The target is aldehyde oxidoreductase (a molybdenum iron-sulfur protein) from Spirochaetales, or possibly one domain of it: MTIGFILNGEDVVVRTDAERRLIDILRGTFELLGAKAGCYAGNCGVCSVILNGEVVKSCLIPAFKIRGSEIITIEGFSQTDEYQDIIKGFAQAGVENCGFCDTGKILAVEALLSKNPRPVREEILMAFQGIKCRCTEPESLANGVLAVAENRRRRLYGRGA

The starting design is a 70-residue minibinder: DDDLLAFEAFRVFRREFMAYLARRGARLLHAQLLDFEVDPDGVDLRILFAYFDPDGERREVTRDLRSERN

A model of the two together, with the target as the first chain:
């Protein structure tokens, strides 16, 4: 089938089998290798992307579900000021990076803040309670996200926003 | 191909909505083609737009739109 969607802000069209996994399209057709092949069962999260504003595991998304959708991979997101807000805030809060969980954490922060730009700690902990990250304690992650949110408000609206 | 016709119409409406938002000091977060129907005279689309309004509040709207051939 032929599928049109928006990938990292660009209109793209792909011919593929309807059930081909999104991770295989990203890595094979588009050579976007930041979404990494892992468990193919939704357990590891190294394949994470943003689909229509939600962080998803691309290994679980069949091609027919991406029709008319917007997809942001870490490659596209890493070019944004929003990405820099996250990197800076994580560094300020001492959030550990293991190299494999980072994509999922980074994209999940963006998905949260795009919906809730002023989260409180409880909201952050609830948003990430289902994420099993071996590199980062939940409280450390929450401290990081609070710092990211503050940095983003300063960048967009100035001090006190 | 019906999927291509729908996507071409979708990208035009998305661009137009982005321009509309920009003129009002808002910005598009994403657009999603929820459903479409092709007939001999054109394409009917249902599109969700998620955006920040000028006050920074997140909004979502769903539009039923039609693109006619010619």
């Amino acid at each position: 089938m032929t599928i049109g969607f928006i990938l990292n802000g660009e209109d793209v069209v792909v011919r593929t089998d309807a059930e081909r996994r999104l991770i295989d399209i990203l890595r094979g057709t588009f050579e976007l290798l930041g979404a990494k092949a892992g468990c193919y069962a939704g357990n590891c999260g190294v394949c994470s992307v943003i689909l229509n504003g939600e962080v998803v595991k691309s290994c679980l998304i069949p091609a027919f579900k991406i029709r008319g959708s917007e997809i942001i991979t870490i490659e596209g997101f890493s070019q944004t000021d929003e990405y820099q807000d996250i990197i800076k805030g994580f560094a300020q809060a001492g959030v550990e990076n293991c190299g494999f969980c980072d994509t999922g954490k980074i994209l999940a922060v963006e998905a949260l803040l795009s919906k809730n730009p002023r989260p409180v700690r409880e909201e952050i902990l609830m948003a990430f309670q289902g994420i099993k990250c071996r590199c980062t304690e939940p409280e450390s992650l929450a401290n990081g996200v609070l710092a990211v949110a503050e940095n983003r408000r300063r960048r967009l609206y100035g001090r006190g926003a | 191909d019906d999927d291509l016709l729908a996507f071409e119409a979708f990208r035009v409406f998305r661009r137009e909505f982005m321009a509309y938002l920009a003129r009002r000091g808002a910005r598009l977060l994403h657009a999603q083609l929820l459903d479409f129907e092709v007939d001999p005279d054109g394409v009917d689309l249902r599109i969700l737009f998620a955006y920040f309004d000028p006050d920074g509040e997140r909004r979502e709207v769903t539009r039923d739109l039609r693109s006619e051939r010619n």

The binder's first helix lies across a target strand surface that includes Gly4, Ile6, Asp11 and Val13, while its first strand runs beside the target loop from Arg67 to Glu70 and passes target Asn52. All structures and outcomes here are computed, not measured, so effects on binding are informed guesses. Each mutant is compared with the working design, the best one up to that point.

## Asp3 to Asn

Binder Asp3, early in the first helix, packs against target Arg67 and forms a salt bridge with it. The Asn mutant is predicted to bind better and becomes the working design. Asn3 hydrogen bonds to Arg67, which suggests that a neutral polar partner is sufficient here.

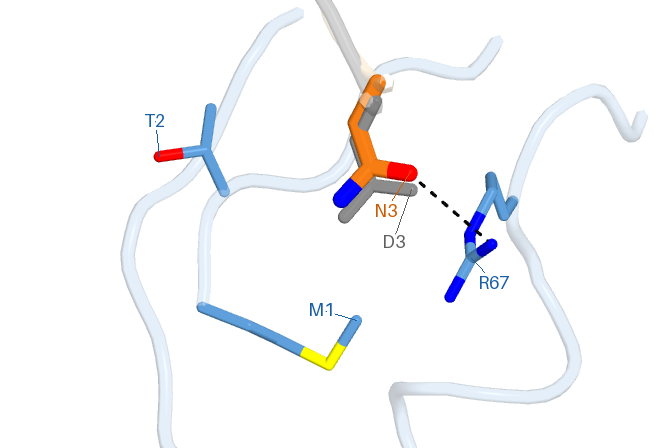
Asp3 to Asn, with the old side chain in gray, the new one in orange, and target Met1, Thr2 and Arg67 in blue. Throughout, dashed lines are the polar contacts of just the one model drawn; the text follows the consensus of the predictions, so the two can differ.

## His30 to Leu

In the first strand, binder His30 hydrogen bonds to the backbone of target Asn52 and rests against Asn52 and Glu70. The Leu variant looks like a far worse binder in the prediction, and no reliable complex emerges. A branched aliphatic group may be a poor substitute for a flat ring.

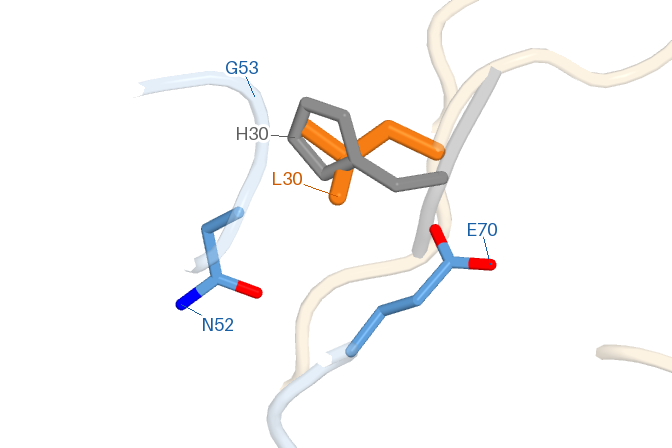
His30 to Leu, with target Asn52, Gly53 and Glu70.

## Ala31 to Val

Binder Ala31 uses its backbone to hydrogen bond to target Glu70. Taken on its own, Val is predicted to disfavor binding strongly, leaving the binder's placement uncertain. Val has the same backbone groups, so the likely difficulty is its extra bulk.

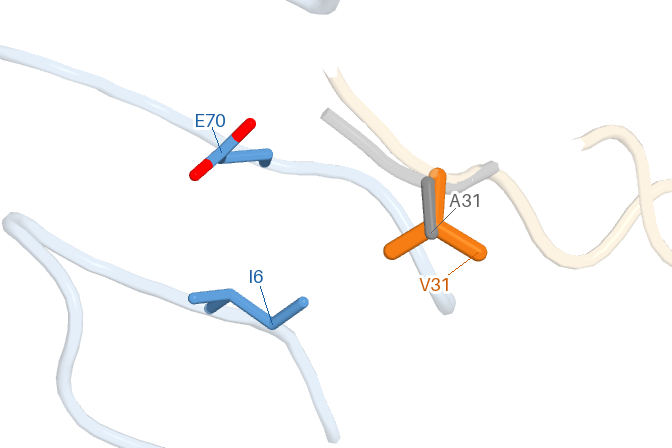
Ala31 to Val, with target Ile6 and Glu70.

## Phe7 to Val

From the first helix, binder Phe7 covers target Gly4, Phe5, Asp11 and Val13. With Val, the predicted outlook is strongly negative, and no dependable binding mode is found. Glycine leaves an open patch on the target strand that a phenyl ring can cover but Val probably cannot reach.

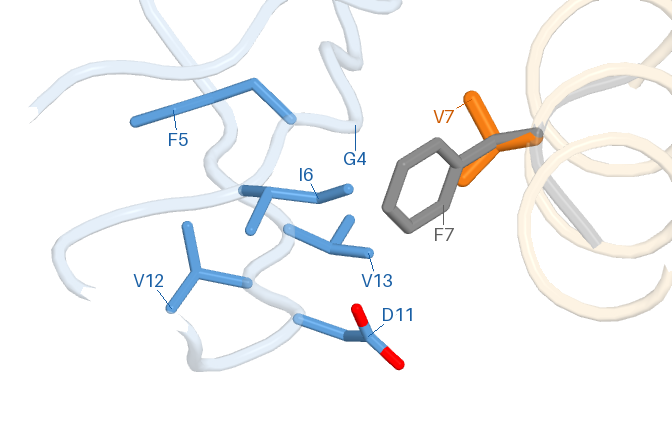
Phe7 to Val, overlaid on the working design's pose, with target Gly4, Phe5, Ile6, Asp11 and Val13.

## Phe7 to Tyr

This mutation adds a hydroxyl to the binder ring lying over target Gly4, Phe5, Asp11 and Val13. Modelled engagement is reduced. Tyr7 hydrogen bonds to Asp11 and the Phe5 backbone and touches target Gly68, but loses Val13. The new bonds may not repay the cost of burying a polar group and giving up hydrophobic contact.

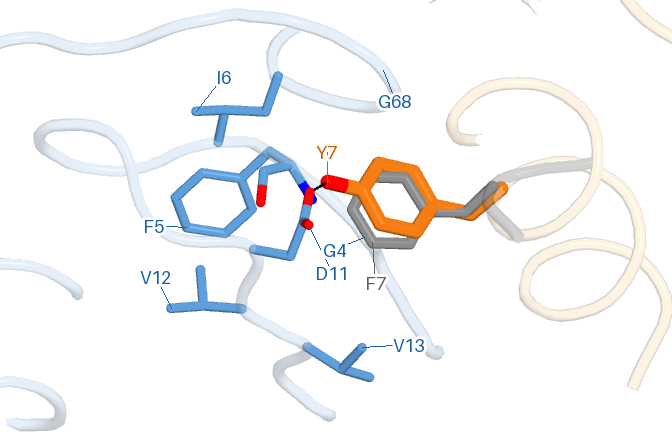
Phe7 to Tyr, with target Gly4, Phe5, Asp11, Val13 and Gly68.

## Arg14 to Met

Further along the helix, binder Arg14 lies against target Ile6 and forms a salt bridge with Glu70. The Met variant is expected to bind much less tightly, and its position on the target is unresolved. Met offers a long nonpolar chain but no charge, so the salt bridge seems important.

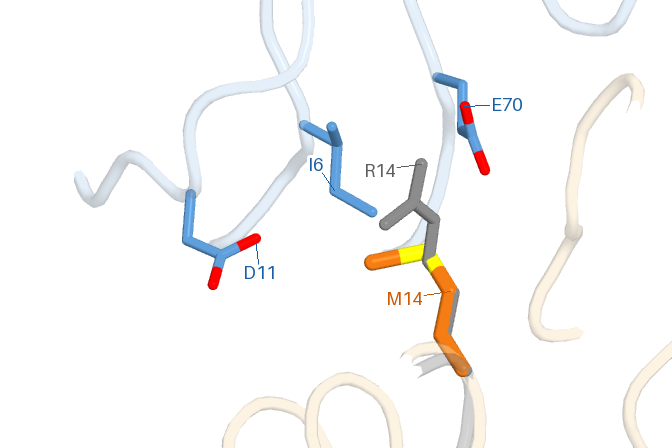
Arg14 to Met, superposed on the working design's pose, with target Ile6, Asp11 and Glu70.

## Asn3 to Gly

Binder Asn3 holds target Arg67 through a hydrogen bond. Replacing it with Gly is predicted to be very unfavorable. Gly3 only grazes Arg67, and binder Phe7 loses target Val13, although binder Arg58 gains a hydrogen bond to the backbone of target Ser114. Glycine removes the polar partner shared by Asp and Asn, and may also loosen the helix.

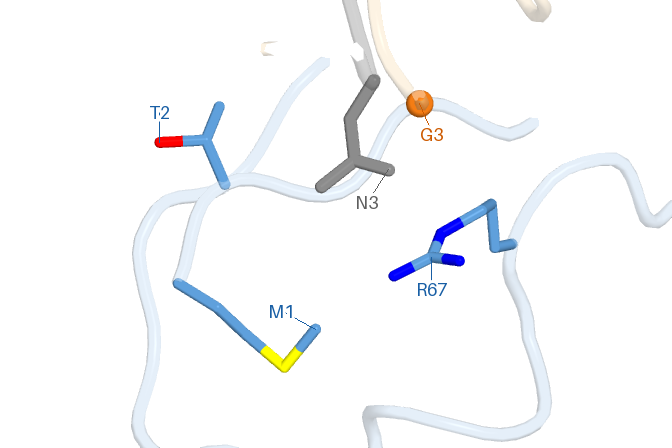
Asn3 to Gly, with target Met1, Thr2 and Arg67.

## Arg14 to Ile

Here a branched hydrophobe replaces the binder arginine that spans target Ile6 and Glu70. The mutant looks far worse as a predicted binder, with no trustworthy arrangement of the two chains. Ile might suit Ile6, but offers nothing to the Glu70 carboxylate.

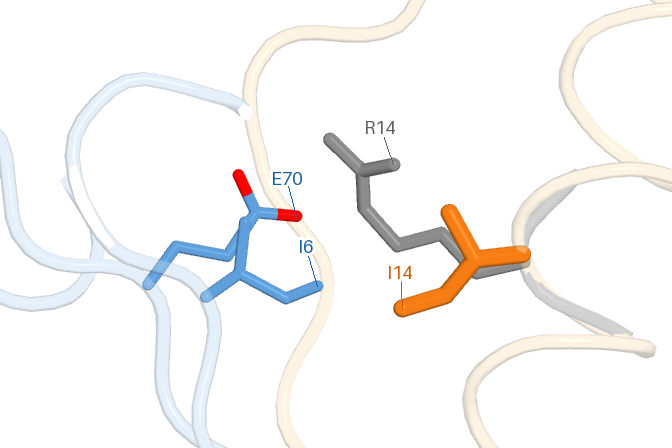
Arg14 to Ile, overlaid on the working design's pose, with target Ile6 and Glu70.

## Arg14 to Asn

A short polar amide now replaces binder Arg14, which contacts target Ile6 and pairs with Glu70. Asn appears to disfavor binding heavily in the model, and again no convincing complex forms. Together with Met and Ile, this suggests that the position needs both reach and positive charge.

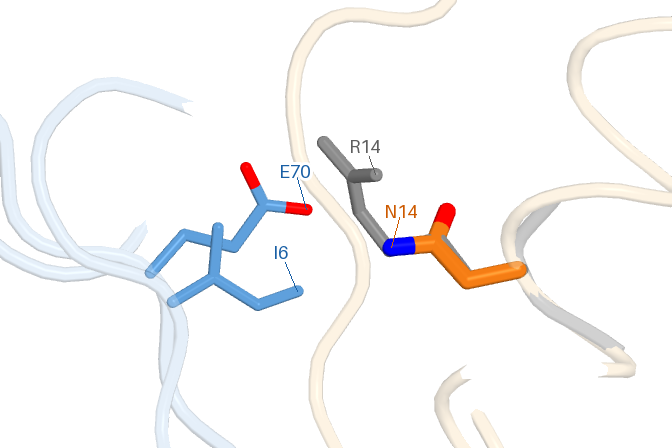
Arg14 to Asn, superposed on the working design's pose, with target Ile6 and Glu70.

## Arg27 to His

Binder Arg27, in the first strand, only brushes target Leu156. The predicted outlook for His is neutral, and Arg is retained. His27 makes no lasting contact with the target, so there is probably little to gain or lose in this exchange.

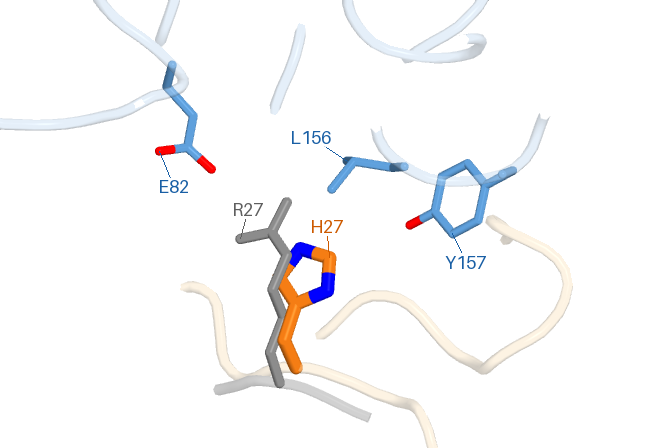
Arg27 to His, with target Glu82, Leu156 and Tyr157.

## His30 to Phe

The imidazole of binder His30 packs against target Asn52 and Glu70 and hydrogen bonds to the Asn52 backbone. Modelled engagement improves with Phe, which is carried forward. Phe30 gives up the hydrogen bond but covers target Gly53 as well as Asn52 and Glu70. Given the Leu result, a flat aromatic face seems to matter more than hydrophobicity alone.

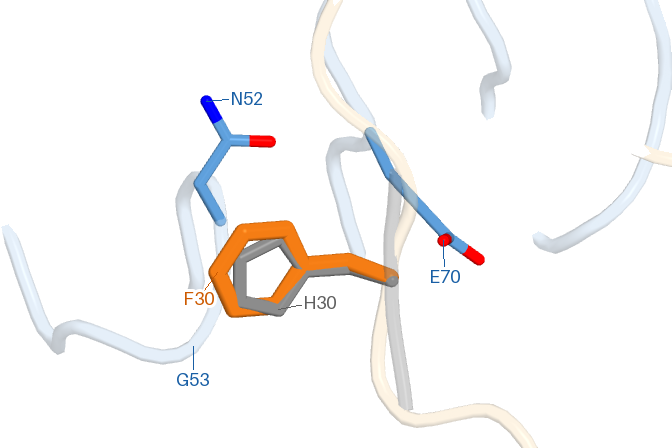
His30 to Phe, with target Asn52, Gly53 and Glu70.

## Phe7 to His

In the current working design, binder Phe7 touches target Gly4, Phe5, Ile6, Asp11 and Val13. The His variant is expected to bind far less tightly and has no well-defined place on the target. A smaller, polar ring presumably covers this patch poorly, consistent with the preference for Phe over Val and Tyr.

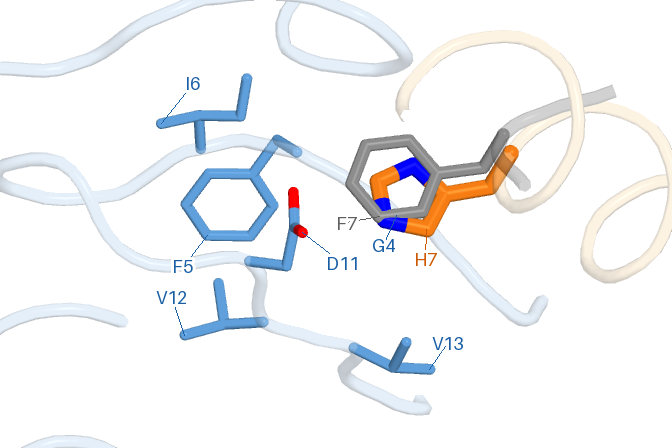
Phe7 to His, overlaid on the working design's pose, with target Gly4, Phe5, Ile6, Asp11 and Val13.

## Gln32 to Leu

Binder Gln32, in the first strand, rests against target Asn52. Leu is predicted to be highly unfavorable, and the complex cannot be modelled with confidence. A nonpolar branch may sit badly beside the Asn52 amide, although this one contact hardly explains so large an effect.

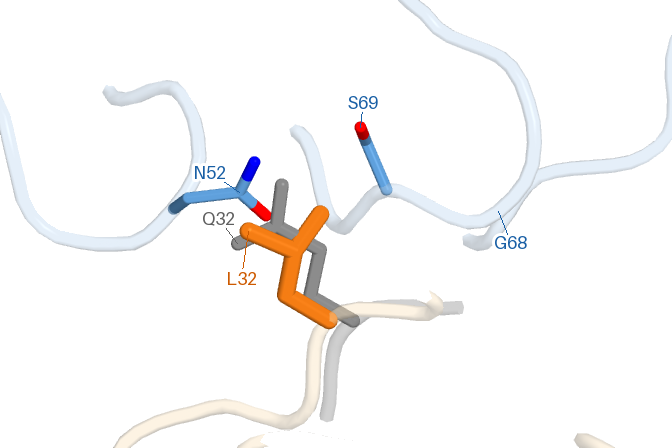
Gln32 to Leu, with target Asn52, Gly68 and Ser69.

## Leu28 to Tyr

Binder Leu28 lies in the first strand without any persistent target contact. The Tyr mutant looks like a far better binder in the prediction and becomes the working design. Tyr28 packs against target Glu70 and hydrogen bonds to it. Elsewhere, binder Arg14 gains a salt bridge to target Asp11, binder Arg27 settles against target Leu156, and binder Phe52 meets target Pro117. The longer, polar-tipped side chain probably bridges a gap and helps seat the wider interface.

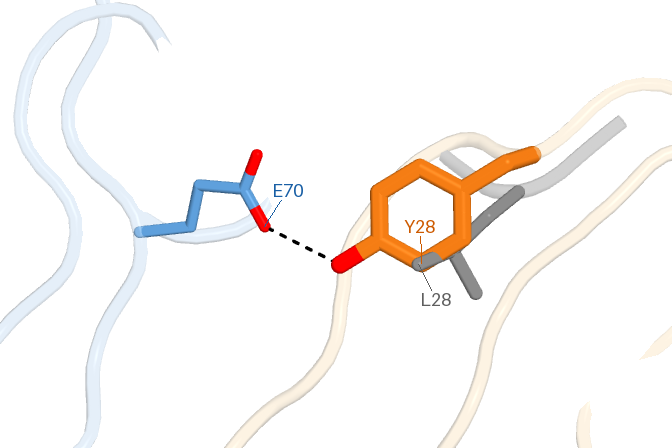
Leu28 to Tyr, with target Glu70.

## Phe30 to Ala

Binder Phe30 spreads across target Asn52, Gly53 and Glu70. Taken on its own, Ala is predicted to weaken binding greatly. Ala30 reaches only Asn52. Binder Arg14 now packs against Glu70 but loses its salt bridge to target Asp11, while binder Phe10 and Arg58 lose their contacts with target Ile6 and the Ser114 backbone, respectively. The ring thus appears to support contacts well beyond its own.

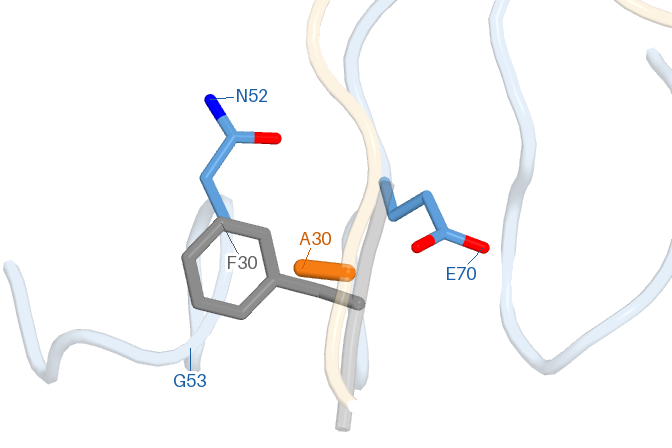
Phe30 to Ala, with target Asn52, Gly53 and Glu70.

## Ala31 to Gln

This mutation lengthens binder Ala31, whose backbone hydrogen bonds to target Glu70. The computed binding outlook is negative. Gln31 loses that bond and only skims target Asn52, Gly68, Ser69 and Glu70. Binder Gln32 gains a hydrogen bond to Asn52, but the salt bridge from binder Arg15 to target Asp11 is lost, as is the contact of binder Phe52 with target Pro117. The larger side chain may push the strand out of position.

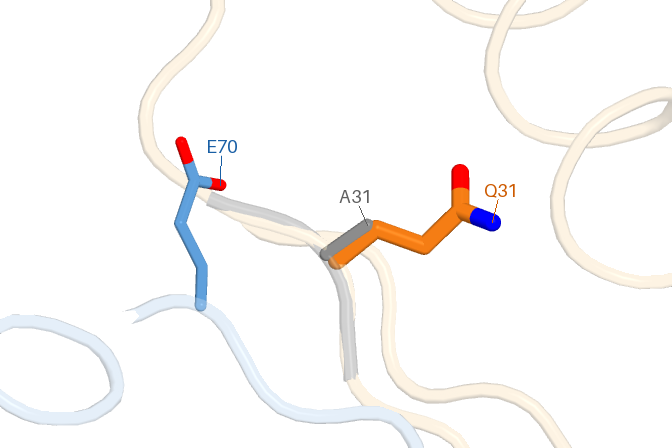
Ala31 to Gln, with target Glu70.

## Ala31 to Lys

A positive charge is placed at binder Ala31, beside its backbone hydrogen bond to target Glu70. Modelled engagement is sharply reduced, with no credible bound structure. Despite the nearby acid, Lys fits the pattern of Val and Gln, suggesting little room for more than a methyl group.

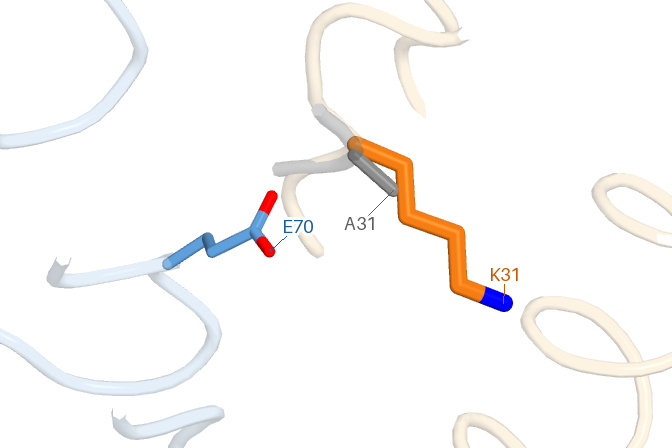
Ala31 to Lys, with target Glu70.

## Gln32 to Ser

Binder Gln32, which packs against target Asn52, is shortened to Ser. The variant is expected to bind about as tightly as the working design, so Gln stays. Ser32 hydrogen bonds to Asn52. Set against Leu, this suggests that polarity matters more here than length.

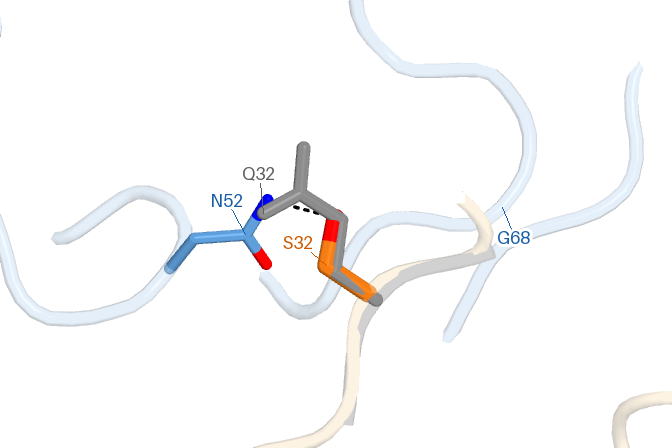
Gln32 to Ser, with target Asn52 and Gly68.

## The final design

The best design overall combines Asp3 to Asn, His30 to Phe and Leu28 to Tyr: DDNLLAFEAFRVFRREFMAYLARRGARYLFAQLLDFEVDPDGVDLRILFAYFDPDGERREVTRDLRSERN

It is predicted to bind far better than the starting design, and its interface is modelled with confidence.

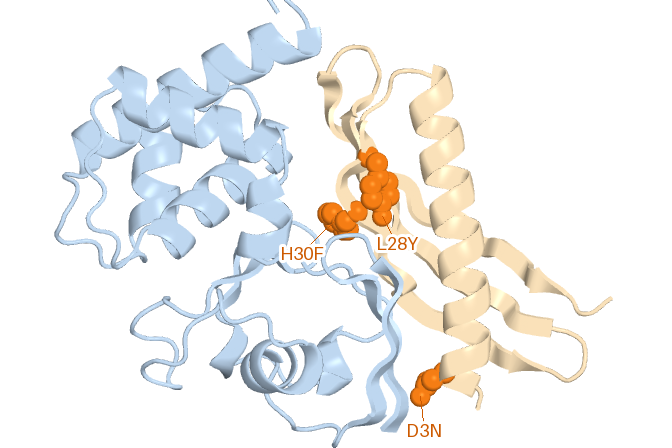
The final complex, with the target in pale blue, the binder in pale orange, and the side chains that differ from the start as orange spheres.

On the binder's helix, the predictions favor a phenyl ring at position 7 over the patch around target Gly4, and arginine at 14 to lie against target Ile6 and pair with Asp11 and Glu70. Binder Arg11 and Arg15 also pair with Asp11, though neither is tested by mutation. Position 3 is best served by a polar side chain, with Asn hydrogen bonding to target Arg67 and the Thr2 backbone.

On the binder's strand, they favor Tyr28 reaching target Glu70, an aromatic ring at 30 over target Asn52 and Gly53, a small Ala31 and a polar residue at 32. Backbone hydrogen bonds from binder Ala31 and Leu33 to target Glu70 and Gly68 hold this strand alongside the loop. The predictions argue against smaller or more polar residues at 7, loss of charge at 14, glycine at 3, aliphatic residues at 30, added bulk at 31 and leucine at 32.